Target, a pyridoxamine 5'-phosphate oxidase-related, FMN-binding protein from Actinomycetes (possibly one domain of it): MGRTWSASLTRPVGHRTHHNDCMNLDAATEFVRDHHRAVLSTTRRDGTPQMSPVTVGVDTDGRLQISSRLTAYKVRHIERDPTVRICVFPDEFFGPWVQINGTAEIVRLPAAMDLLISYYRDIAGEHPDWDDYRAAMIRDQRCIIQITARSAGPDVSG

Starting binder, an 85-residue minibinder: QDAAERARRRFLDLAAQVAELLRQLRSRTTPEERRRFREELRYAKGAFAIQEIDAYEDRGSSSSSLESSLAELRRILRRLERRLR

Computed backbone of the complex, before any changes:
Amino acid sequence: MGRTWSASLTRPVGHRTHHNDCMNLDAATEFVRDHHRAVLSTTRRDGTPQMSPVTVGVDTDGRLQISSRLTAYKVRHIERDPTVRICVFPDEFFGPWVQINGTAEIVRLPAAMDLLISYYRDIAGEHPDWDDYRAAMIRDQRCIIQITARSAGPDVSG
Amino acid sequence: QDAAERARRRFLDLAAQVAELLRQLRSRTTPEERRRFREELRYAKGAFAIQEIDAYEDRGSSSSSLESSLAELRRILRRLERRLR
Repeated sequence: MGRTWSASLTRPVGHRTHHNDCMNLDAATEFVRDHHRAVLSTTRRDGTPQMSPVTVGVDTDGRLQISSRLTAYKVRHIERDPTVRICVFPDEFFGPWVQINGTAEIVRLPAAMDLLISYYRDIAGEHPDWDDYRAAMIRDQRCIIQITARSAGPDVSG
Repeated sequence: QDAAERARRRFLDLAAQVAELLRQLRSRTTPEERRRFREELRYAKGAFAIQEIDAYEDRGSSSSSLESSLAELRRILRRLERRLR
């Protein structure tokens, strides 16, 4: 303690969580498998954030997925600036939560269809009528916002 | 707006009833049966969450999709109630 390890004591907080950044990201991804309510932060043209409620899932590769109409403001924001942040939380008002930071891409139909199906299946299980679901995705011009997670934290424990 | 709020309240009430019946039936069900019911409840919650966001984003999303999630919860509840008899 008496040594001058001030530099190591002043290390960034992220370094203080050393291996935990990788473990936190995996844990955050696992949290999304069980909790789908979220607020997505996208960047407006003037650089200020817009916060939008979304339902979020995760694919087998660990990328986050959000279904949206192609015409939504959040989609326009992402097409200009792919930087996103998302806060994922449970149904309960009090409970754990995670923040995930990353970059987003917009996947459009027809390529989005398989992703829209896997998104639904991950969150809600089998749809009772997949043909009707496909028709609705086309009719509503749905797309997938796909987020590559770069970092996670802090969690509610802080 | 009011319709979505009423659907949310009904959904929460039904989900609570399902959870309570699962607790009451713990000694009368196998762990596998309980896992199956919990999975069905989880997926019904997921479907409602998707439909709830669609209703808010699109304005024009039909309230019939929210009713489909409510119907699923009612089916789970009826199956649990039959197990009580």

The structures and binding outcomes here are all output from a structure prediction model; none is a laboratory measurement.

The site on the target is rich in positive charge. R33, R37, R69, R139 and R142 lie in or around it, with a greasier patch at Y119, Y120, I123 and A124 and a strand edge at P53, V54 and T55. The binder meets it mostly with helix 2. There, Y43 and I50 cover the greasy patch, I53 sits against the strand, and the backbone of A49 hydrogen-bonds to the target's T55. Four acids make salt bridges: E52 with R37, D54 with R142, E57 with K74 and R142, and D58 with R69 and R142. Each mutant below is built on the current lead, which at first is the starting binder.

**Mutant 1: positions 42, 50 and 57**

Q: Three helix 2 residues change: R42V, I50L and E57V. R42 only grazes the target's R33, D122 and I123, I50 packs against Y119, Y120 and I123, and E57 bridges K74 and R142. Any binding benefit from R42V, I50L and E57V?

A: None. The set is a predicted liability, and a large one, so the current lead stays. The model no longer settles on a confident placement, leaving no new contacts to read. E57V may contribute, since valine cannot pair with K74 or R142, but the three replacements aren't separated.

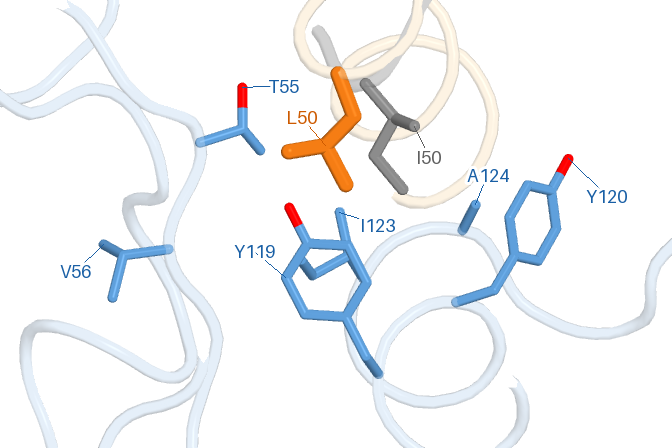
Close-up of I50L laid onto the earlier design's pose, with the old side chain gray, the new one orange and target residues T55, V56, Y119, Y120, I123 and A124 blue. Only one of the repeated predictions is pictured each time, with dashes for its possible hydrogen bonds; only those that persist from model to model count as bonds in the text.

**Mutant 2: positions 55 and 70**

Q: The replacements are A55F in helix 2 and L70V in helix 3. Neither old residue has a steady contact with the target. I'm deciding whether to order this mutant. Does it bind better or worse than the current lead?

A: Better, by prediction, and it becomes the current lead. F55 and V70 don't touch the target steadily either. The change shows up elsewhere: the binder's R6 now packs against the target's R139, despite their like charges. The contacts don't say why that should help, or which replacement matters.

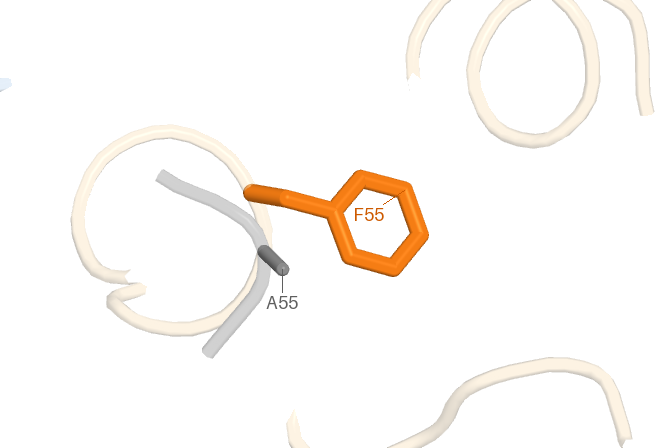
Close-up of A55F, where no target residue is close enough to be drawn.

**Mutant 3: positions 49 and 61**

Q: A49L falls in helix 2 and S61E in a loop. A49 packs against the target's T55 and hydrogen-bonds to it through its backbone; S61 touches nothing steadily. Could you tell me how binding shifts, if at all, with A49L and S61E?

A: It's predicted to shift downward, and the current lead stays. L49 reaches H36, R37 and T55, but its backbone bond to T55 is gone, and so is the neighboring E52–R37 salt bridge. The likely reason is size: leucine is bulkier than alanine and may crowd this spot. E61 makes no steady contact.

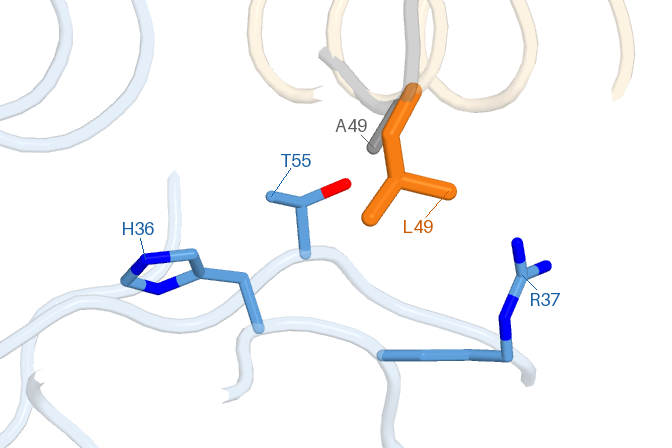
Close-up of A49L with target residues H36, R37 and T55.

**Mutant 4: positions 5, 7 and 54**

Q: E5D and A7L are in helix 1, away from the target. D54E is in helix 2, where D54 packs against R142 and forms a salt bridge with it. Gain, loss or no change from the three together?

A: A predicted gain, and this mutant becomes the current lead. Oddly, E54 has no steady contact with the target, and E57 loses K74 while still bridging R142. D5 and L7 touch nothing on the target. The contacts don't explain the improvement, and no single replacement can be credited.

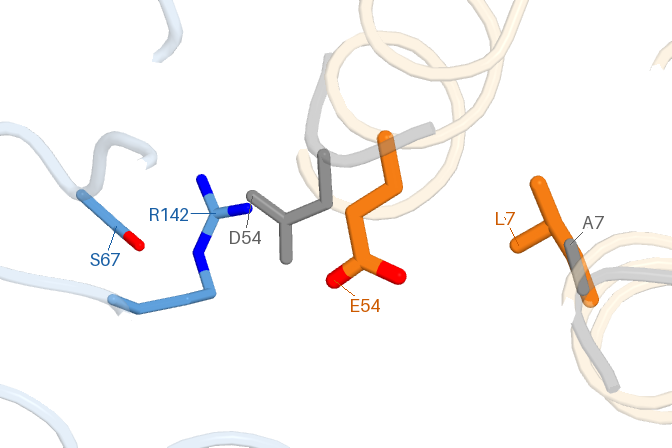
Close-up of D54E and A7L with target residues S67 and R142.

**Mutant 5: positions 10, 43 and 52**

Q: R10K is in helix 1; Y43Q and E52Q are in helix 2. R10 just brushes Y120 and H127, Y43 packs against I123, A124 and G125, and E52 bridges R37. If this mutant were built, would it beat the current lead at binding the target?

A: Probably not; it's predicted to fall short, and the current lead stays. Q43 keeps A124 and G125 but loses I123. Q52 merely grazes R37, K10 has no steady contact, and R6 comes off R139. One likely factor is charge: glutamine is neutral, so it can't form a salt bridge with R37.

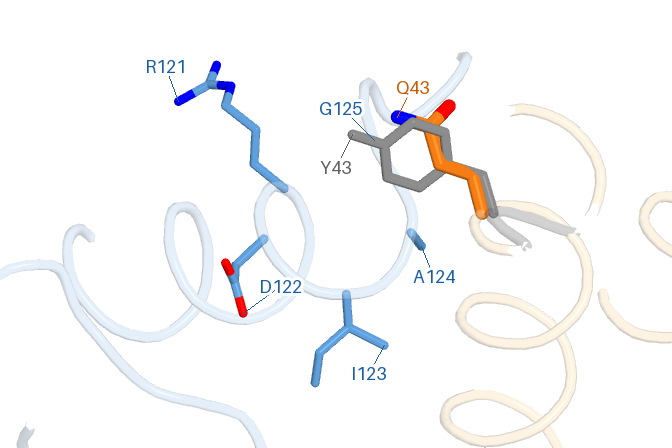
Close-up of Y43Q with target residues R121, D122, I123, A124 and G125.

**Mutant 6: positions 49 and 56**

Q: A49L returns, now with Y56F, also in helix 2. A49 packs against T55 and bonds to it through its backbone, while Y56 packs against P53. Any binding benefit from this pair?

A: None; it's a predicted liability, and the current lead stays. L49 again touches H36, R37 and T55 without the backbone bond, and E52 again loses R37. F56 only skims P53, and I53 lets go of T55. Leucine's extra bulk is again a plausible cause, though Y56F may share the blame.

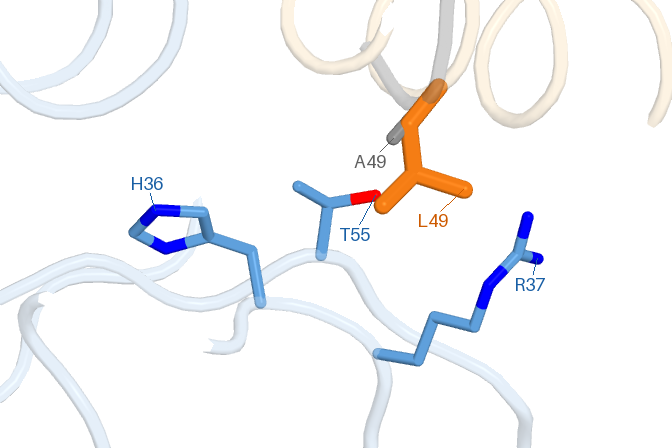
Close-up of A49L, from the mutant that also carries Y56F, with target residues H36, R37 and T55.

**Mutant 7: positions 49, 56 and 74**

Q: A49L and Y56F are joined by R74E in helix 3. The old A49 and Y56 meet T55 and P53 as before, and R74 has no steady contact. Would you order this one? Does it bind better or worse than the current lead?

A: Worse, by prediction, so the current lead stays. L49 makes the same contacts as in mutant 6, again without the backbone bond or the E52–R37 bridge. F56 now misses P53, E74 touches nothing, and R6 leaves R139. E57 regains K74, which evidently doesn't make up for the rest. Bulk at position 49 remains a reasonable suspect.

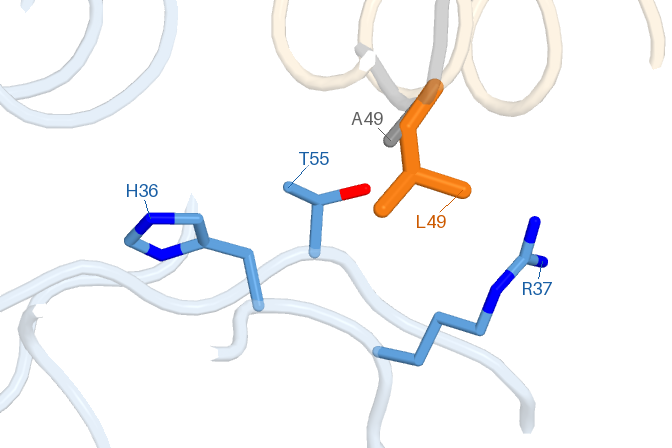
Close-up of A49L, from the mutant that also carries Y56F and R74E, with target residues H36, R37 and T55.

**Mutant 8: positions 38 and 52**

Q: Both replacements, R38E and E52D, are in helix 2. R38 has no steady contact, and E52 bridges R37. How does binding shift, if at all?

A: The prediction shifts downward, and the current lead stays. D52 still bridges R37, as its kept negative charge would suggest, and E57 regains K74. E38 touches nothing, while R6 loses its packing on R139. The surviving bridge means the contacts at position 52 don't account for the drop.

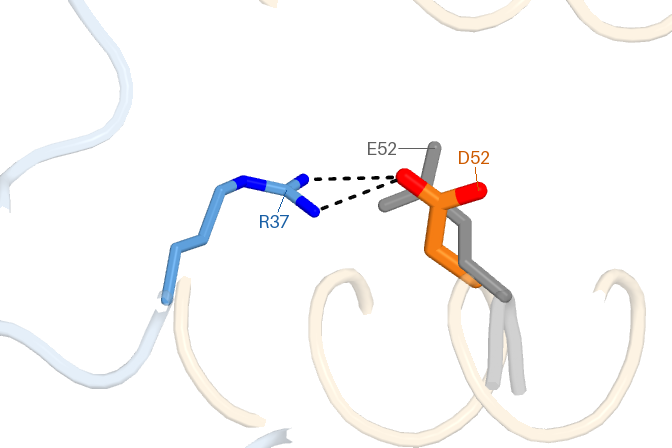
Close-up of E52D with target residue R37.

**Mutant 9: positions 43, 52 and 58**

Q: Y43W, E52N and D58N all sit in helix 2. Y43 packs against I123, A124 and G125, E52 bridges R37, and D58 bridges R69. Gain, loss or no change?

A: A predicted loss; the current lead stays. W43 keeps all three of tyrosine's contacts. N52 has none, and N58 swaps its salt bridge for hydrogen bonds to D140 and R142. The probable reason is that two negative charges facing target arginines have gone.

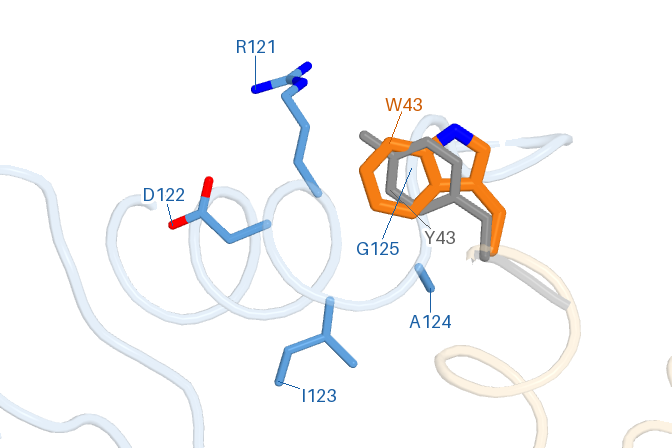
Close-up of Y43W with target residues R121, D122, I123, A124 and G125.

**Mutant 10: positions 6, 56 and 57**

Q: R6S is in helix 1; Y56I and E57V are in helix 2. R6 packs against R139, Y56 packs against P53, and E57 bridges R142. If built, would this mutant beat the current lead?

A: Probably not; the prediction has it falling short, and the current lead stays. None of the three new residues holds a steady contact, and the whole pose shifts. D58 picks up a salt bridge with R142 and S61 a hydrogen bond to R139. Valine's lack of charge at position 57 may be part of the cost.

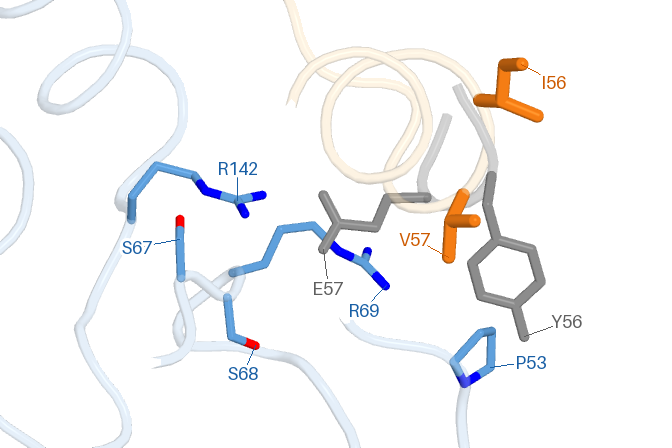
Close-up of E57V and Y56I with target residues P53, S67, S68, R69 and R142.

**Mutant 11: positions 38 and 52**

Q: R38H and E52K are both in helix 2. R38 has no steady contact; E52 bridges R37. Any binding benefit?

A: No benefit and no harm, by prediction: it's about even, and the current lead stays. H38 and K52 make no steady contact. The pose shifts, Y43 loses I123, and R42 now hydrogen-bonds to the backbone of R121 and D122. Those new bonds may offset the lost salt bridge.

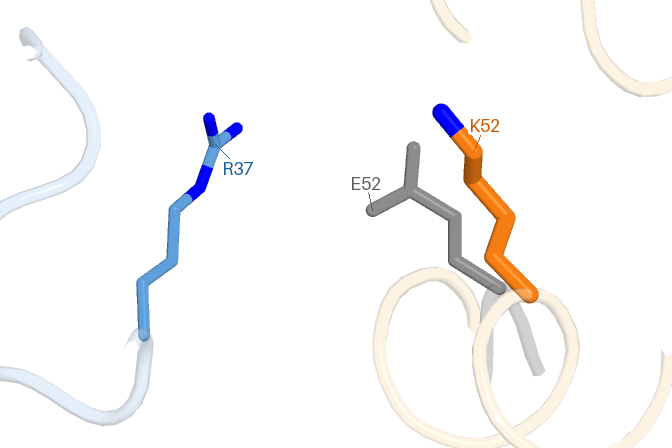
Close-up of E52K with target residue R37.

**Mutant 12: positions 22 and 49**

Q: L22E is in helix 1, where L22 has no steady contact with the target. A49L is in helix 2, where A49 packs against T55 and bonds to it through its backbone. Does this mutant bind better or worse than the current lead?

A: Much worse, by prediction, and the current lead stays. This time L49 keeps the backbone bond to T55 and packs against R37. E22 touches nothing on the target, but R6 loses R139. A charged residue replacing a greasy one may disturb the binder's own packing, though A49L is present too.

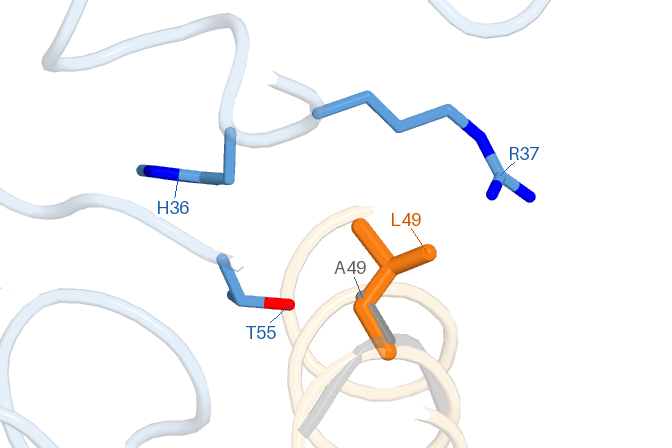
Close-up of A49L, from the mutant that also carries L22E, with target residues H36, R37 and T55.

**Mutant 13: positions 43, 45 and 85**

Q: Y43I and K45A are in helix 2; R85I is at the chain's end. Y43 packs against I123, A124 and G125, K45 bridges D91, and R85 has no steady contact. How does binding shift, if at all?

A: Sharply downward, by prediction; the current lead stays. I43 holds only A124, A45 has no steady contact, and I85 touches nothing. A likely reason is that alanine has no charge to pair with D91, alongside the lost aromatic ring at position 43.

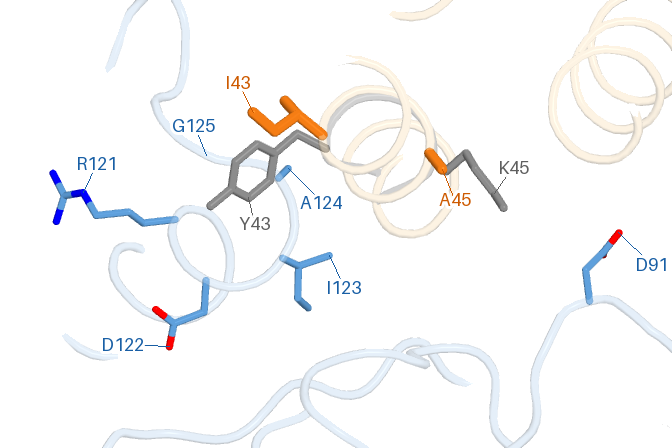
Close-up of Y43I and K45A with target residues D91, R121, D122, I123, A124 and G125.

**Mutant 14: positions 47, 57 and 85**

Q: A47N and E57R are in helix 2, and R85T is at the chain's end. A47 lightly touches Y120 and A124, E57 bridges R142, and R85 has no steady contact. Gain, loss or no change?

A: A predicted loss, and the current lead stays. N47 packs against A124, and E54 now bridges R142. But R57 sits near R69 and R142, and like charges repel, which probably hurts. T85 touches nothing.

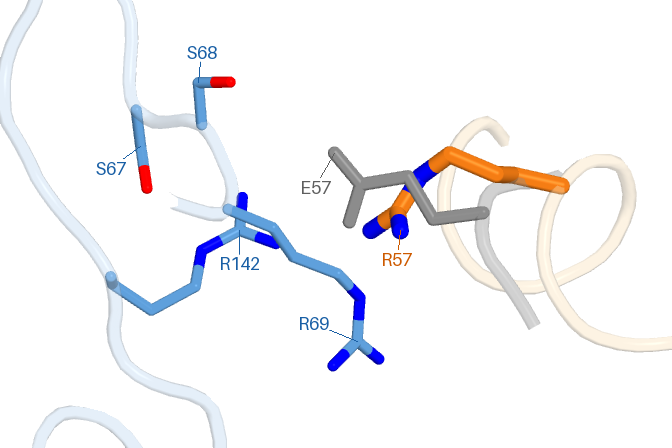
Close-up of E57R with target residues S67, S68, R69 and R142.

**Mutant 15: positions 41 and 85**

Q: L41I is in helix 2 and R85Y at the chain's end. Neither old residue has a steady contact with the target. If built, would this mutant beat the current lead?

A: Probably not; it's predicted to fall short, and the current lead stays. I41 and Y85 make no steady contact either, so the interface offers no explanation.

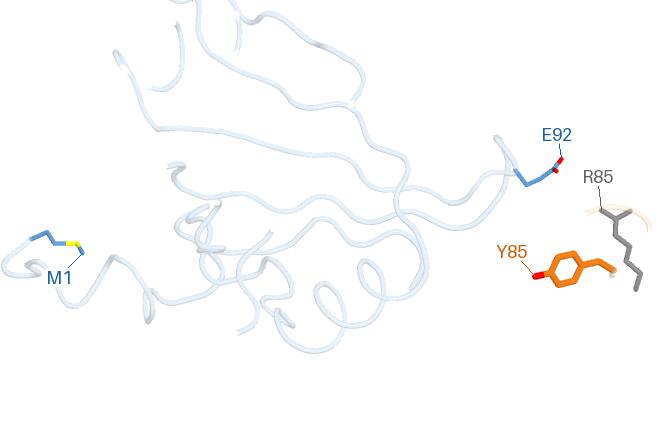
Close-up of R85Y with target residues M1 and E92.

**The final design**

The best design overall is mutant 4, which carries A55F, L70V, E5D, A7L and D54E. It is predicted to bind far better than the starting binder, with a confident interface: QDAADRLRRRFLDLAAQVAELLRQLRSRTTPEERRRFREELRYAKGAFAIQEIEFYEDRGSSSSSLESSVAELRRILRRLERRLR

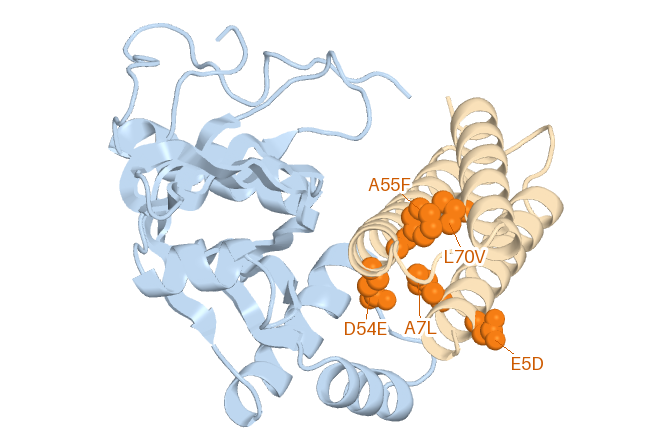
The whole final complex, with the target pale blue, the binder pale orange and the side chains that differ from the start shown as orange spheres.

**What this target wants from a binder**

The predictions favor a helix that sets acids against the target's arginines. E57 faces R142, and every mutant with valine or arginine there is predicted to do worse. E52 faces R37; neutral replacements appear only in losing mutants, but aspartate keeps the bridge and still loses, while lysine comes out even in a shifted pose. D58 pairs with R69, and its one replacement, asparagine, also sits in a losing set. K45 is the reverse case, a positive charge for the target's D91.

Between the charges, the predictions favor greasy and aromatic side chains. I50 and I53 cover the tyrosine patch and the strand. An aromatic suits position 43: glutamine and isoleucine lose contacts there, while tryptophan keeps them, though in a mutant that falls short for reasons not isolated. Y56 rests on P53, and both phenylalanine and isoleucine weaken that contact.

Position 49 seems to want something small. Leucine appears there in four mutants, all predicted worse, though never alone. It also seems wise to avoid putting charge at L22. Finally, the winning replacements barely involve the interface, so contacts alone don't tell the whole story. Nearly all these lessons come from replacements made together, so they are best treated as leads to test one at a time.